# Designing a minibinder for 6-carboxy-5,6,7,8-tetrahydropterin synthase

The target is 6-carboxy-5,6,7,8-tetrahydropterin synthase, an enzyme from Bacteroidota. The site spans several of its strands and nearby loops, which a 92-residue minibinder meets mainly through its third strand and second helix.

Target sequence, possibly one domain of the enzyme: MTDQKIRVSKEFTFEAAHALDGYDGKCKDIHGHSYHLTVTVLGIPKQEHKHPQCGMVIDFSDLKAVVKNNILSKFDHILVLRNDSRFKGIEETNNRVRFVPYQPTCENMMMEIVEILKAELPKSVSIHSVKLRETGTSYCEWYASENSI

Starting binder: GEPLPPEYEGFVEDAYAIFEEFFPGGKGVEEFYYRVDDGIAYFTLLYDNGEMFHVIVDLVFDPNDPEELEFVLRDLRNQMEMAKMVYERKNQ

Backbone model:
């Protein structure tokens, strides 16, 4: 039982807007969502009595800081548009616009979030899964077990 | 669009009240209206510069459950704040 891995999760919300270029339908105009993000990491709780994080997989404040500083900073209260968006030029009068090299679907935003987490989480933990809810009925999930490299 | 299911009439009234809170007297917004399509409510702000912002709400929550309603209204309020931010940036 000395190698028991524990999942540790933290939930976040952020407000973002986007438009999906080339799409024939309701998503071609600017529209917004209140996204609900759950980050789950996996690790073995530290058991060294004098360790500052004894009993923890990760300090929740450290997980919060990683997500706030590296993910929420890129998406929260941001209009996310593809580089070739028909809305190109809007940034001349709006400084909360972020252009990305991908169509900013829930799935592609998830892929960016996962890459950020891989780069920024401390080496003592690994990502288990990420859930990104876009609407009351629509969400996407990523699981490390399904994505081996 | 399709007709609004009657159980959501109070929710729509709440949505209009939230809109008025962020855009008093409709200032900066030429029209605020909604339509329902495939069980989804689409609230549209038509800004006075001709651009639109849509807030999308799935009509799958129980509007008679105070906790479910509060959750949806909190998200809608947050999106109305986003709509105001998009409008204000364009008018710098």
């Amino acid at each position: 039982m000395t190698d028991q891995k524990i999942r540790v999760s933290k939930e976040f919300t952020f407000e973002a807007a986007h438009a999906l270029d080339g799409y024939d339908g309701k998503c071609k105009d600017i529209h917004g969502h209140s996204y609900h993000l759950t980050v789950t990491v996996l690790g073995i709780p530290k058991q060294e009595h004098k360790h500052p994080q004894c009993g923890m997989v990760i300090d929740f404040s450290d997980l919060k800081a990683v997500v706030k500083n590296n993910i929420l900073s890129k998406f929260d209260h941001i209009l996310v548009l593809r580089n070739d968006s028909r809305f190109k030029g809007i940034e001349e009068t709006n400084n909360r616009v972020r252009f990305v090299p991908y169509q900013p679907t829930c799935e592609n935003m998830m892929m960016e979030i996962v890459e950020i987490l891989k780069a920024e989480l401390p080496k003592s933990v690994s990502i288990h899964s990420v859930k990104l809810r876009e609407t009351g009925t629509s969400y996407c999930e990523w699981y490390a077990s399904e994505n081996s490299i | 669009g399709e007709p609004l299911p009657p159980e959501y009439e109070g929710f729509v009234e709440d949505a209009y009240a939230i809109f008025e809170e962020f855009f008093p007297g409709g200032k900066g917004v030429e029209e605020f209206y909604y339509r329902v399509d495939d069980g989804i409510a689409y609230f549209t702000l038509l800004y006075d510069n001709g651009e639109m912002f849509h807030v999308i709400v799935d009509l799958v929550f129980d509007p008679n459950d105070p906790e479910e309603l509060e959750f949806v209204l909190r998200d809608l309020r947050n999106q109305m704040e986003m709509a105001k931010m998009v409008y204000e940036r364009k008018n710098q």

Every effect on binding here is a computer's assessment of a predicted structure, and nothing is measured. Each variant is made from, and compared with, the best design so far, called the reference. Its changes carry forward only if it becomes the new reference.

1. F71T and M85S shrink two side chains on the binder's second helix: Phe71, which rests on target His36, and Met85, which lies against target His77 and Arg96. The predicted effect is negative. The variant cannot be placed reliably on the target. Small polar residues probably cover less surface, though either change could be responsible.

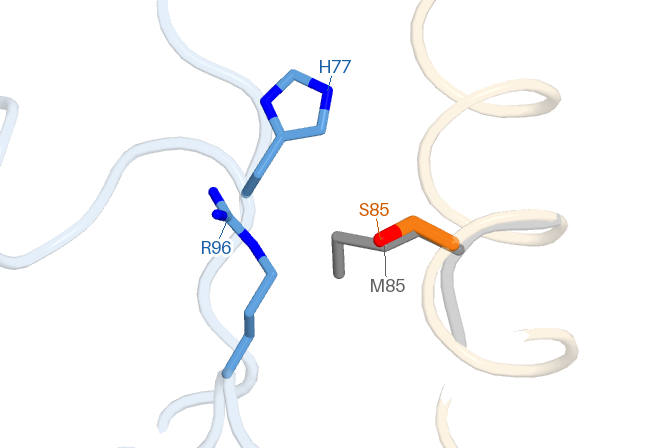
M85S beside target His77 and Arg96, with the old side chain in gray, the new one in orange and target residues in blue. Each close-up shows one of several predicted models, with close polar atoms joined by dashes; the description keeps to bonds found in a majority of the models.

2. D37Y replaces an aspartate on the binder's first strand that forms a salt bridge with target Lys26. The change is predicted to weaken binding. No dependable bound arrangement emerges, but losing the negative charge opposite the lysine is a likely cause.

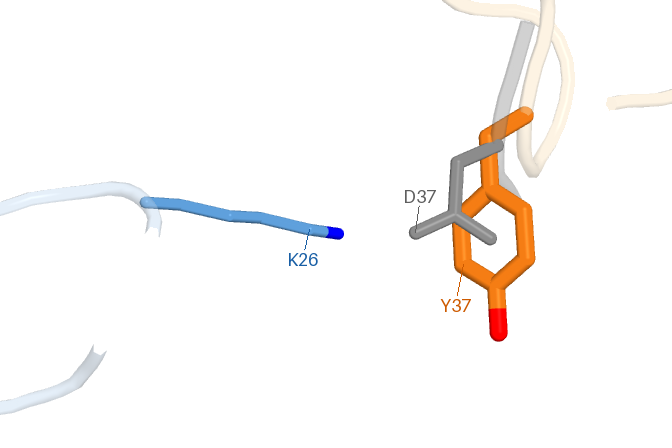
D37Y with target Lys26.

3. D75E lengthens an acid on the second helix that touches target Ser34 and hydrogen-bonds to both it and His36. This is predicted to be advantageous, and the variant becomes the reference. Glu75 keeps the His36 bond and still touches Ser34, without bonding to it. Farther along, binder Met85 gains a backbone hydrogen bond with target Asn94, and binder Val86 meets target Ile30. The extra reach may let the helix settle more comfortably.

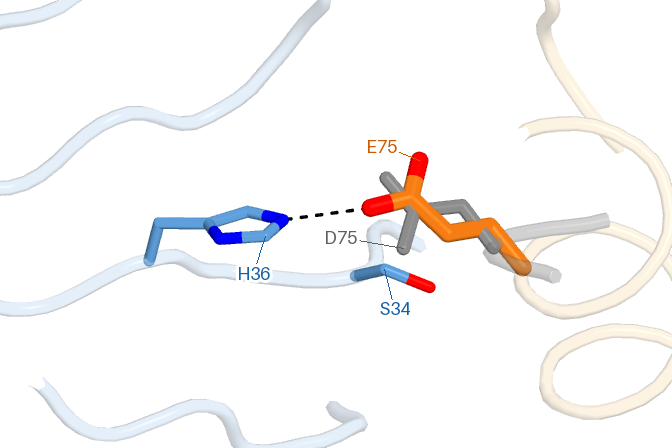
D75E with target Ser34 and His36.

4. I56Y puts an aromatic ring on the binder's third strand, where isoleucine leans on target His31. It is predicted to be tolerated, and the reference stands. Tyr56 keeps that contact and hydrogen-bonds to the backbone of target Lys26, which also gains a bond from binder Tyr42. The new bonds may only repay the cost of displacing water.

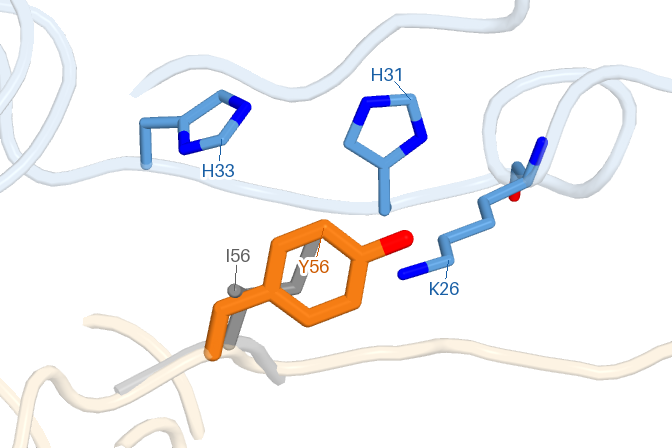
I56Y near target Lys26, His31 and His33.

5. N78R replaces a helix asparagine that sits against target Glu15 and hydrogen-bonds to it. The predicted effect is strongly negative, with no trustworthy placement of the binder. Although arginine complements the glutamate's charge, it may be too long for a spot that asparagine already fits.

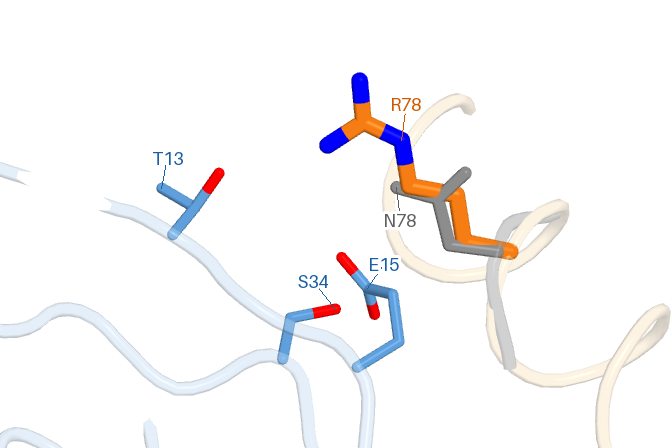
N78R near target Thr13, Glu15 and Ser34.

6. M82I, E88L and R89V alter the second helix together. Met82 nestles against target Glu15, Ala16, Ala17 and His77, Glu88 grazes target Thr93 and Asn94, and Arg89 touches Thr93. The predicted effect is neutral. Ile82 loses both alanines and Leu88 has no lasting contact, while Val89 meets target Ile90 and Asn94 and makes a backbone hydrogen bond with Thr93. Losses and gains may cancel.

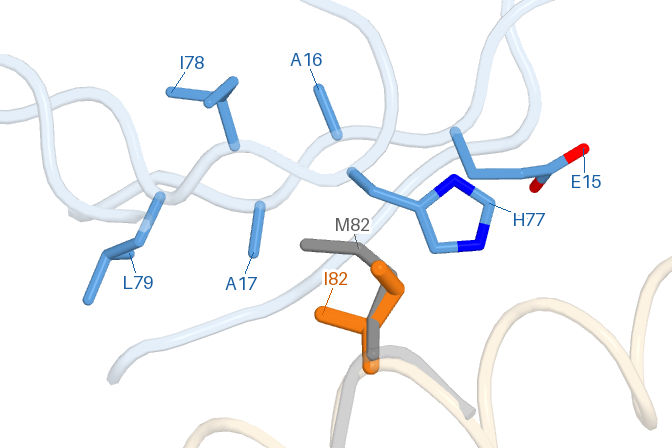
M82I among target Glu15, Ala16, Ala17 and His77.

7. G25D, H54V and M82L span a loop, a strand and a helix. Binder Gly25 has no stable target contact, His54 bonds to target Asp29 and pairs its backbone with target Ile30 and Gly32, and Met82 covers the patch around target Ala16. The set is predicted to be tolerated. Asp25 finds no partner, Val54 keeps the backbone pairing while trading Asp29 for target His31, and Leu82 retains methionine's contacts. Preserving the pairing and the patch may be enough, despite some reshuffled helix contacts.

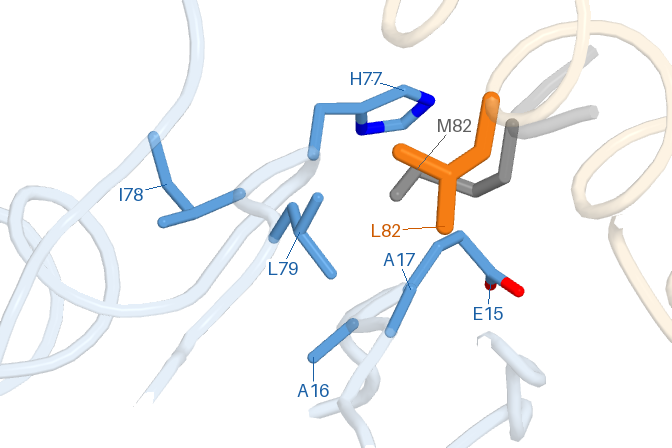
M82L among target Glu15, Ala16, Ala17 and His77.

8. M85Q and K90H change the far end of the helix. Met85 touches target Arg96 and has a backbone bond with Asn94, while Lys90 touches target Thr93 and bonds to it backbone to backbone. Together they are predicted to weaken binding. The bound position is uncertain. Glutamine may be too polar to stand in for methionine, but its effect cannot be separated from the histidine's.

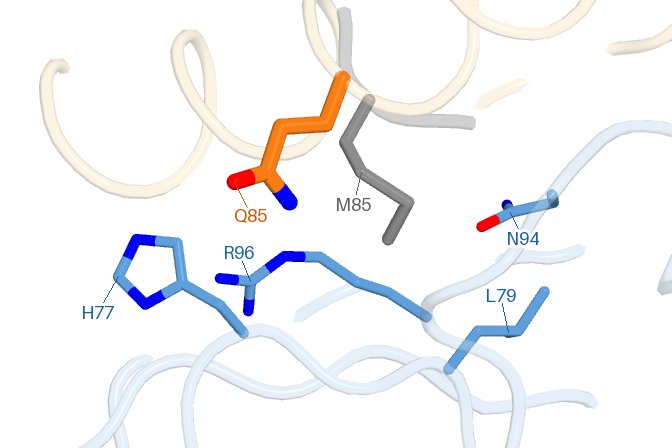
M85Q near target His77, Leu79, Asn94 and Arg96.

9. M85N alone replaces that same methionine beside target Asn94 and Arg96. It is predicted to be severely damaging, and no convincing complex results. Together with the serine and glutamine variants, this suggests that the position needs a long, nonpolar side chain.

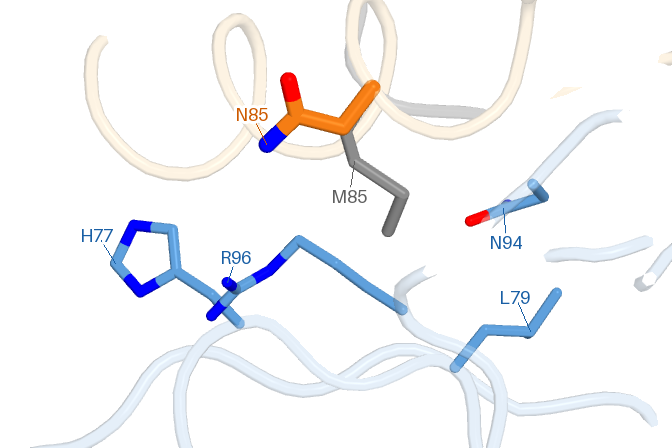
M85N near target His77, Leu79, Asn94 and Arg96.

10. M52Q, E75D and M82G affect Met52, which touches target Asp29, Glu75, which meets target Ser34 and His36, and Met82 on the target's alanine patch. The predicted effect is sharply negative, leaving the binder without a credible placement. E75D undoes an earlier gain, and glycine both removes a packing side chain and tends to destabilize helices, but each change's share is unknown.

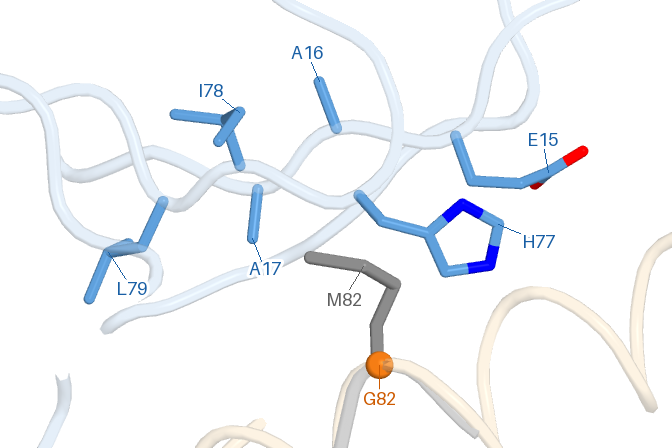
M82G, with the variant laid onto the earlier design's pose, near target Glu15, Ala16, Ala17 and His77.

11. D58N neutralizes a third-strand aspartate that hydrogen-bonds to target Thr135 and Thr137 and to the backbone of Gly136 and Thr137. This is predicted to weaken binding greatly. New contacts cannot be assigned reliably. Aspartate accepts hydrogen bonds at both side-chain oxygens, so swapping one for a donor probably disrupts the network.

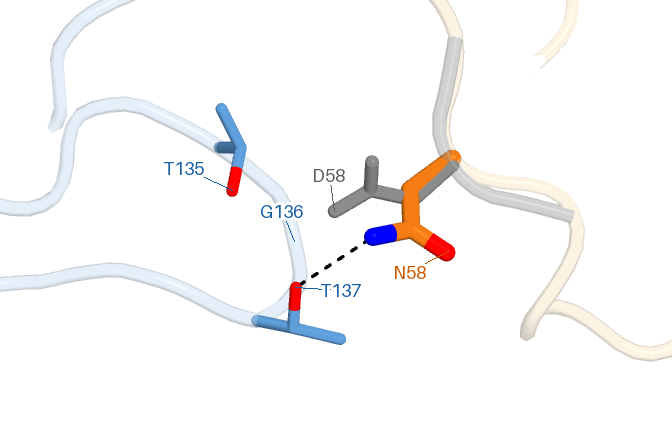
D58N with target Thr135, Gly136 and Thr137.

12. H54Q replaces the binder histidine whose side chain bonds to target Asp29. Predicted binding is essentially unchanged. Gln54 loses Asp29 but keeps the backbone bonds with target Ile30 and Gly32, suggesting that strand pairing matters more here than the side chain.

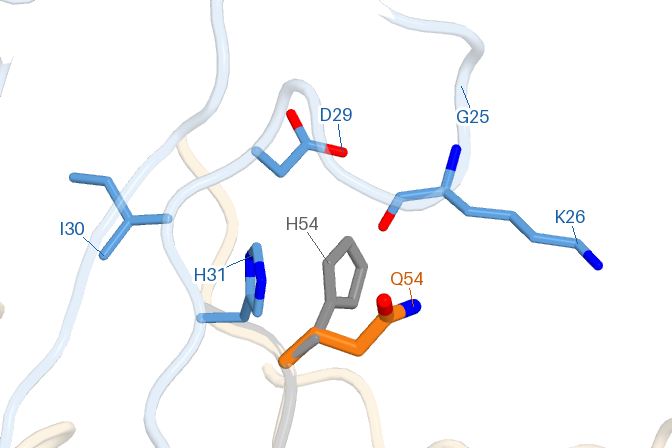
H54Q near target Lys26, Asp29, Ile30 and His31.

13. R89L swaps a helix arginine that touches target Thr93 for leucine. The predicted effect is strongly positive, making this the reference. Leu89 settles against target Asn94 and Val97. A nonpolar side chain seems to suit this partly hydrophobic surface, enough to outweigh the loss of binder Glu81's packing against target His77 and binder Met85's backbone bond with Asn94.

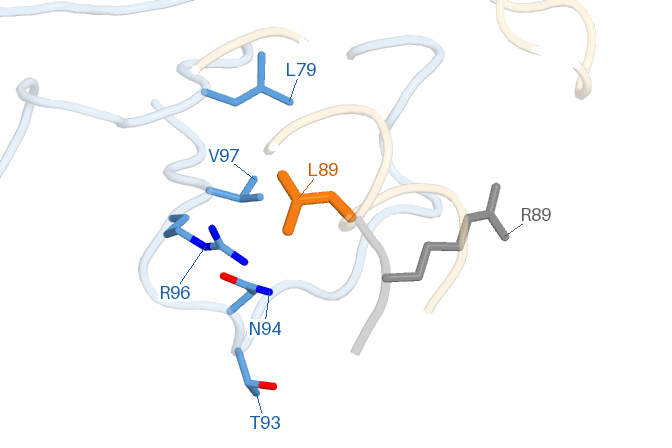
R89L among target Leu79, Thr93, Asn94, Arg96 and Val97.

14. E75T shortens the binder glutamate that rests on target Ser34 and bonds to His36. The change is predicted to be highly damaging. Thr75 still touches Ser34, but the histidine bond is gone. Threonine probably lacks the reach and charge for it, and its branching is also less suited to a helix.

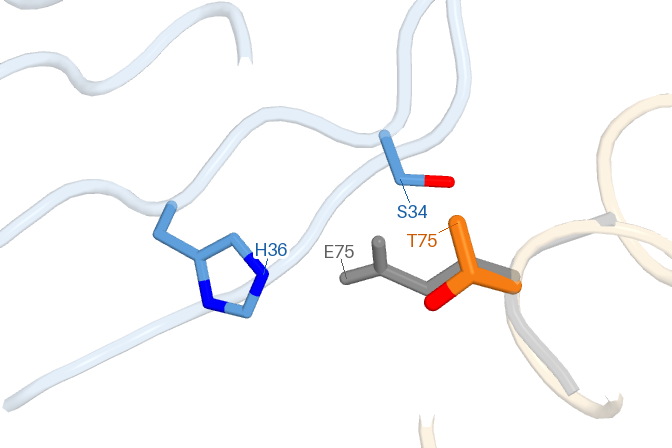
E75T with target Ser34 and His36.

15. H54V comes with K90L. In the current reference, His54 touches target Lys26 and bonds to Asp29, while Lys90 has no consistent partner. The pair is predicted to strengthen binding and is carried forward. Val54 keeps the strand pairing and meets target His31, while Leu90 and binder Glu51 both reach target Phe87. Since H54V also appeared in a neutral variant, leucine against the aromatic ring is a plausible source of the gain, though neither change is tested alone.

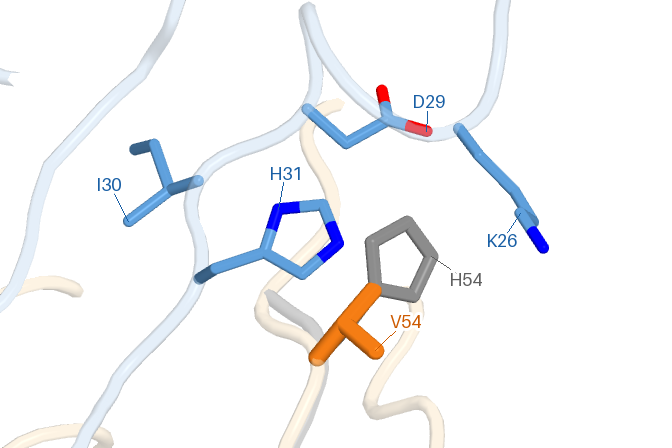
H54V near target Lys26, Asp29, Ile30 and His31.

16. E81Q and L89N put amides in place of Glu81, which hydrogen-bonds to target His77, and Leu89, now lying against target Leu79, Asn94 and Arg96. Here the predicted effect is negative. Gln81 only brushes His77, and Asn89 exchanges its packing for a hydrogen bond to Asn94. Binder Met85 and Gln92 also lose contacts, so either change may loosen this end of the helix.

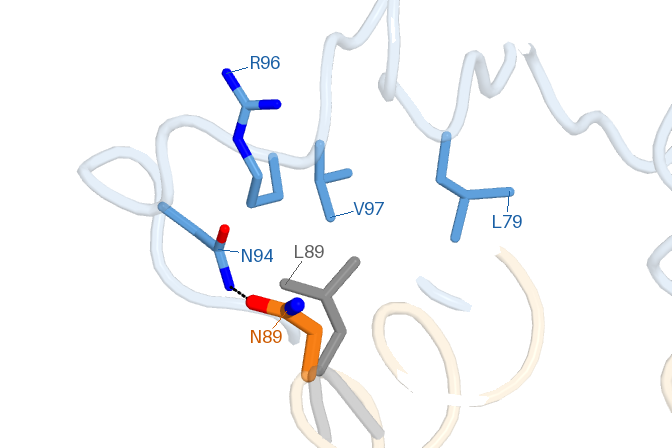
L89N near target Leu79, Asn94, Arg96 and Val97.

17. F53P and Q92M replace Phe53, whose ring covers target Ala17, Ile30 and Gly32, and the binder's terminal Gln92, which hydrogen-bonds to target Thr93, Asn94 and the Ile90 backbone. The combination is predicted to weaken binding substantially. Pro53 scarcely reaches Ile30, Met92 makes no sustained contact, and binder Met52, Val54 and Leu89 lose packing too. Proline probably distorts the strand as well as removing the ring, though the lost glutamine bonds may contribute.

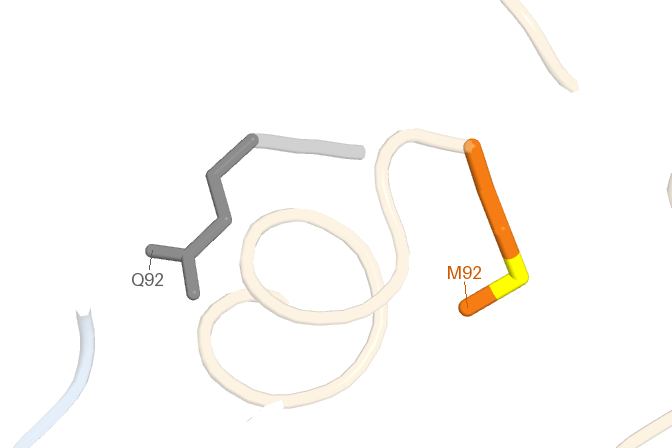
Q92M, with the old binder laid onto the new pose and no target residue close enough to draw.

18. M52K, I56P and K84R change Met52, next to target Asp29, Ile56, against target His31, and Lys84, which has no regular target contact. The set is predicted to be advantageous and becomes the reference. Lys52 still touches Asp29 and adds a backbone-to-backbone bond with target Ile30, Pro56 meets target His33, and Arg84 remains unengaged. A positive charge beside Asp29 and extended strand pairing could explain the gain, but no single change can be credited.

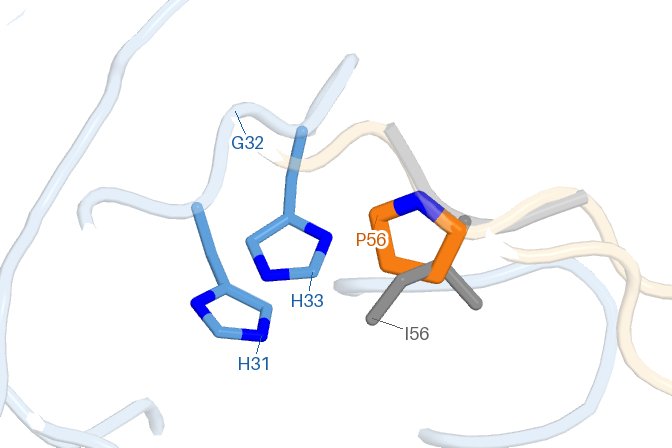
I56P near target His31, Gly32 and His33.

Variant 18 is the best design overall and is predicted to bind far better than the start. It carries M52K, H54V, I56P, D75E, K84R, R89L and K90L.

Final binder: GEPLPPEYEGFVEDAYAIFEEFFPGGKGVEEFYYRVDDGIAYFTLLYDNGEKFVVPVDLVFDPNDPEELEFVLRELRNQMEMARMVYELLNQ

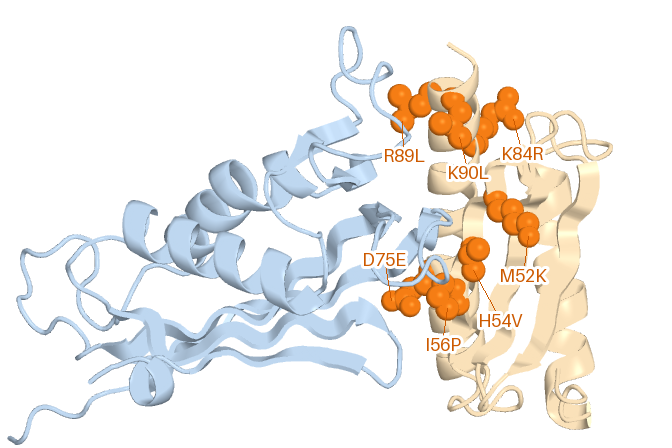
The whole final complex, with the target in pale blue, the binder in pale orange and side chains that differ from the start as orange spheres.

For this target, the predictions favor a binder strand that pairs its backbone with target Ile30 and Gly32. Along it, the best design has lysine at 52 beside target Asp29 and an aromatic ring at 53. Position 58 favors aspartate over its amide for gripping target residues 135 to 137. Positions 54 and 56 are more permissive, and proline appears in an improved variant at 56 but a much poorer one at 53.

On the helix, the predictions favor well-sized polar residues followed by nonpolar ones. Glutamate at 75 reaches target His36, and asparagine at 78 fits target Glu15. Methionine or leucine at 82 covers the target's alanine patch, methionine at 85 lies against target His77 and Arg96, and leucines at 89 and 90 meet target Leu79 and Phe87 respectively. Among these nonpolar positions, the evidence is firmest for 85 and 89, where single changes isolate the effect.

The predictions argue against removing the acids at binder positions 37, 58 and 75, placing arginine at 78, or putting small or polar residues on the helix's nonpolar face. An extra hydrogen bond or an opposite charge does not by itself ensure stronger predicted binding.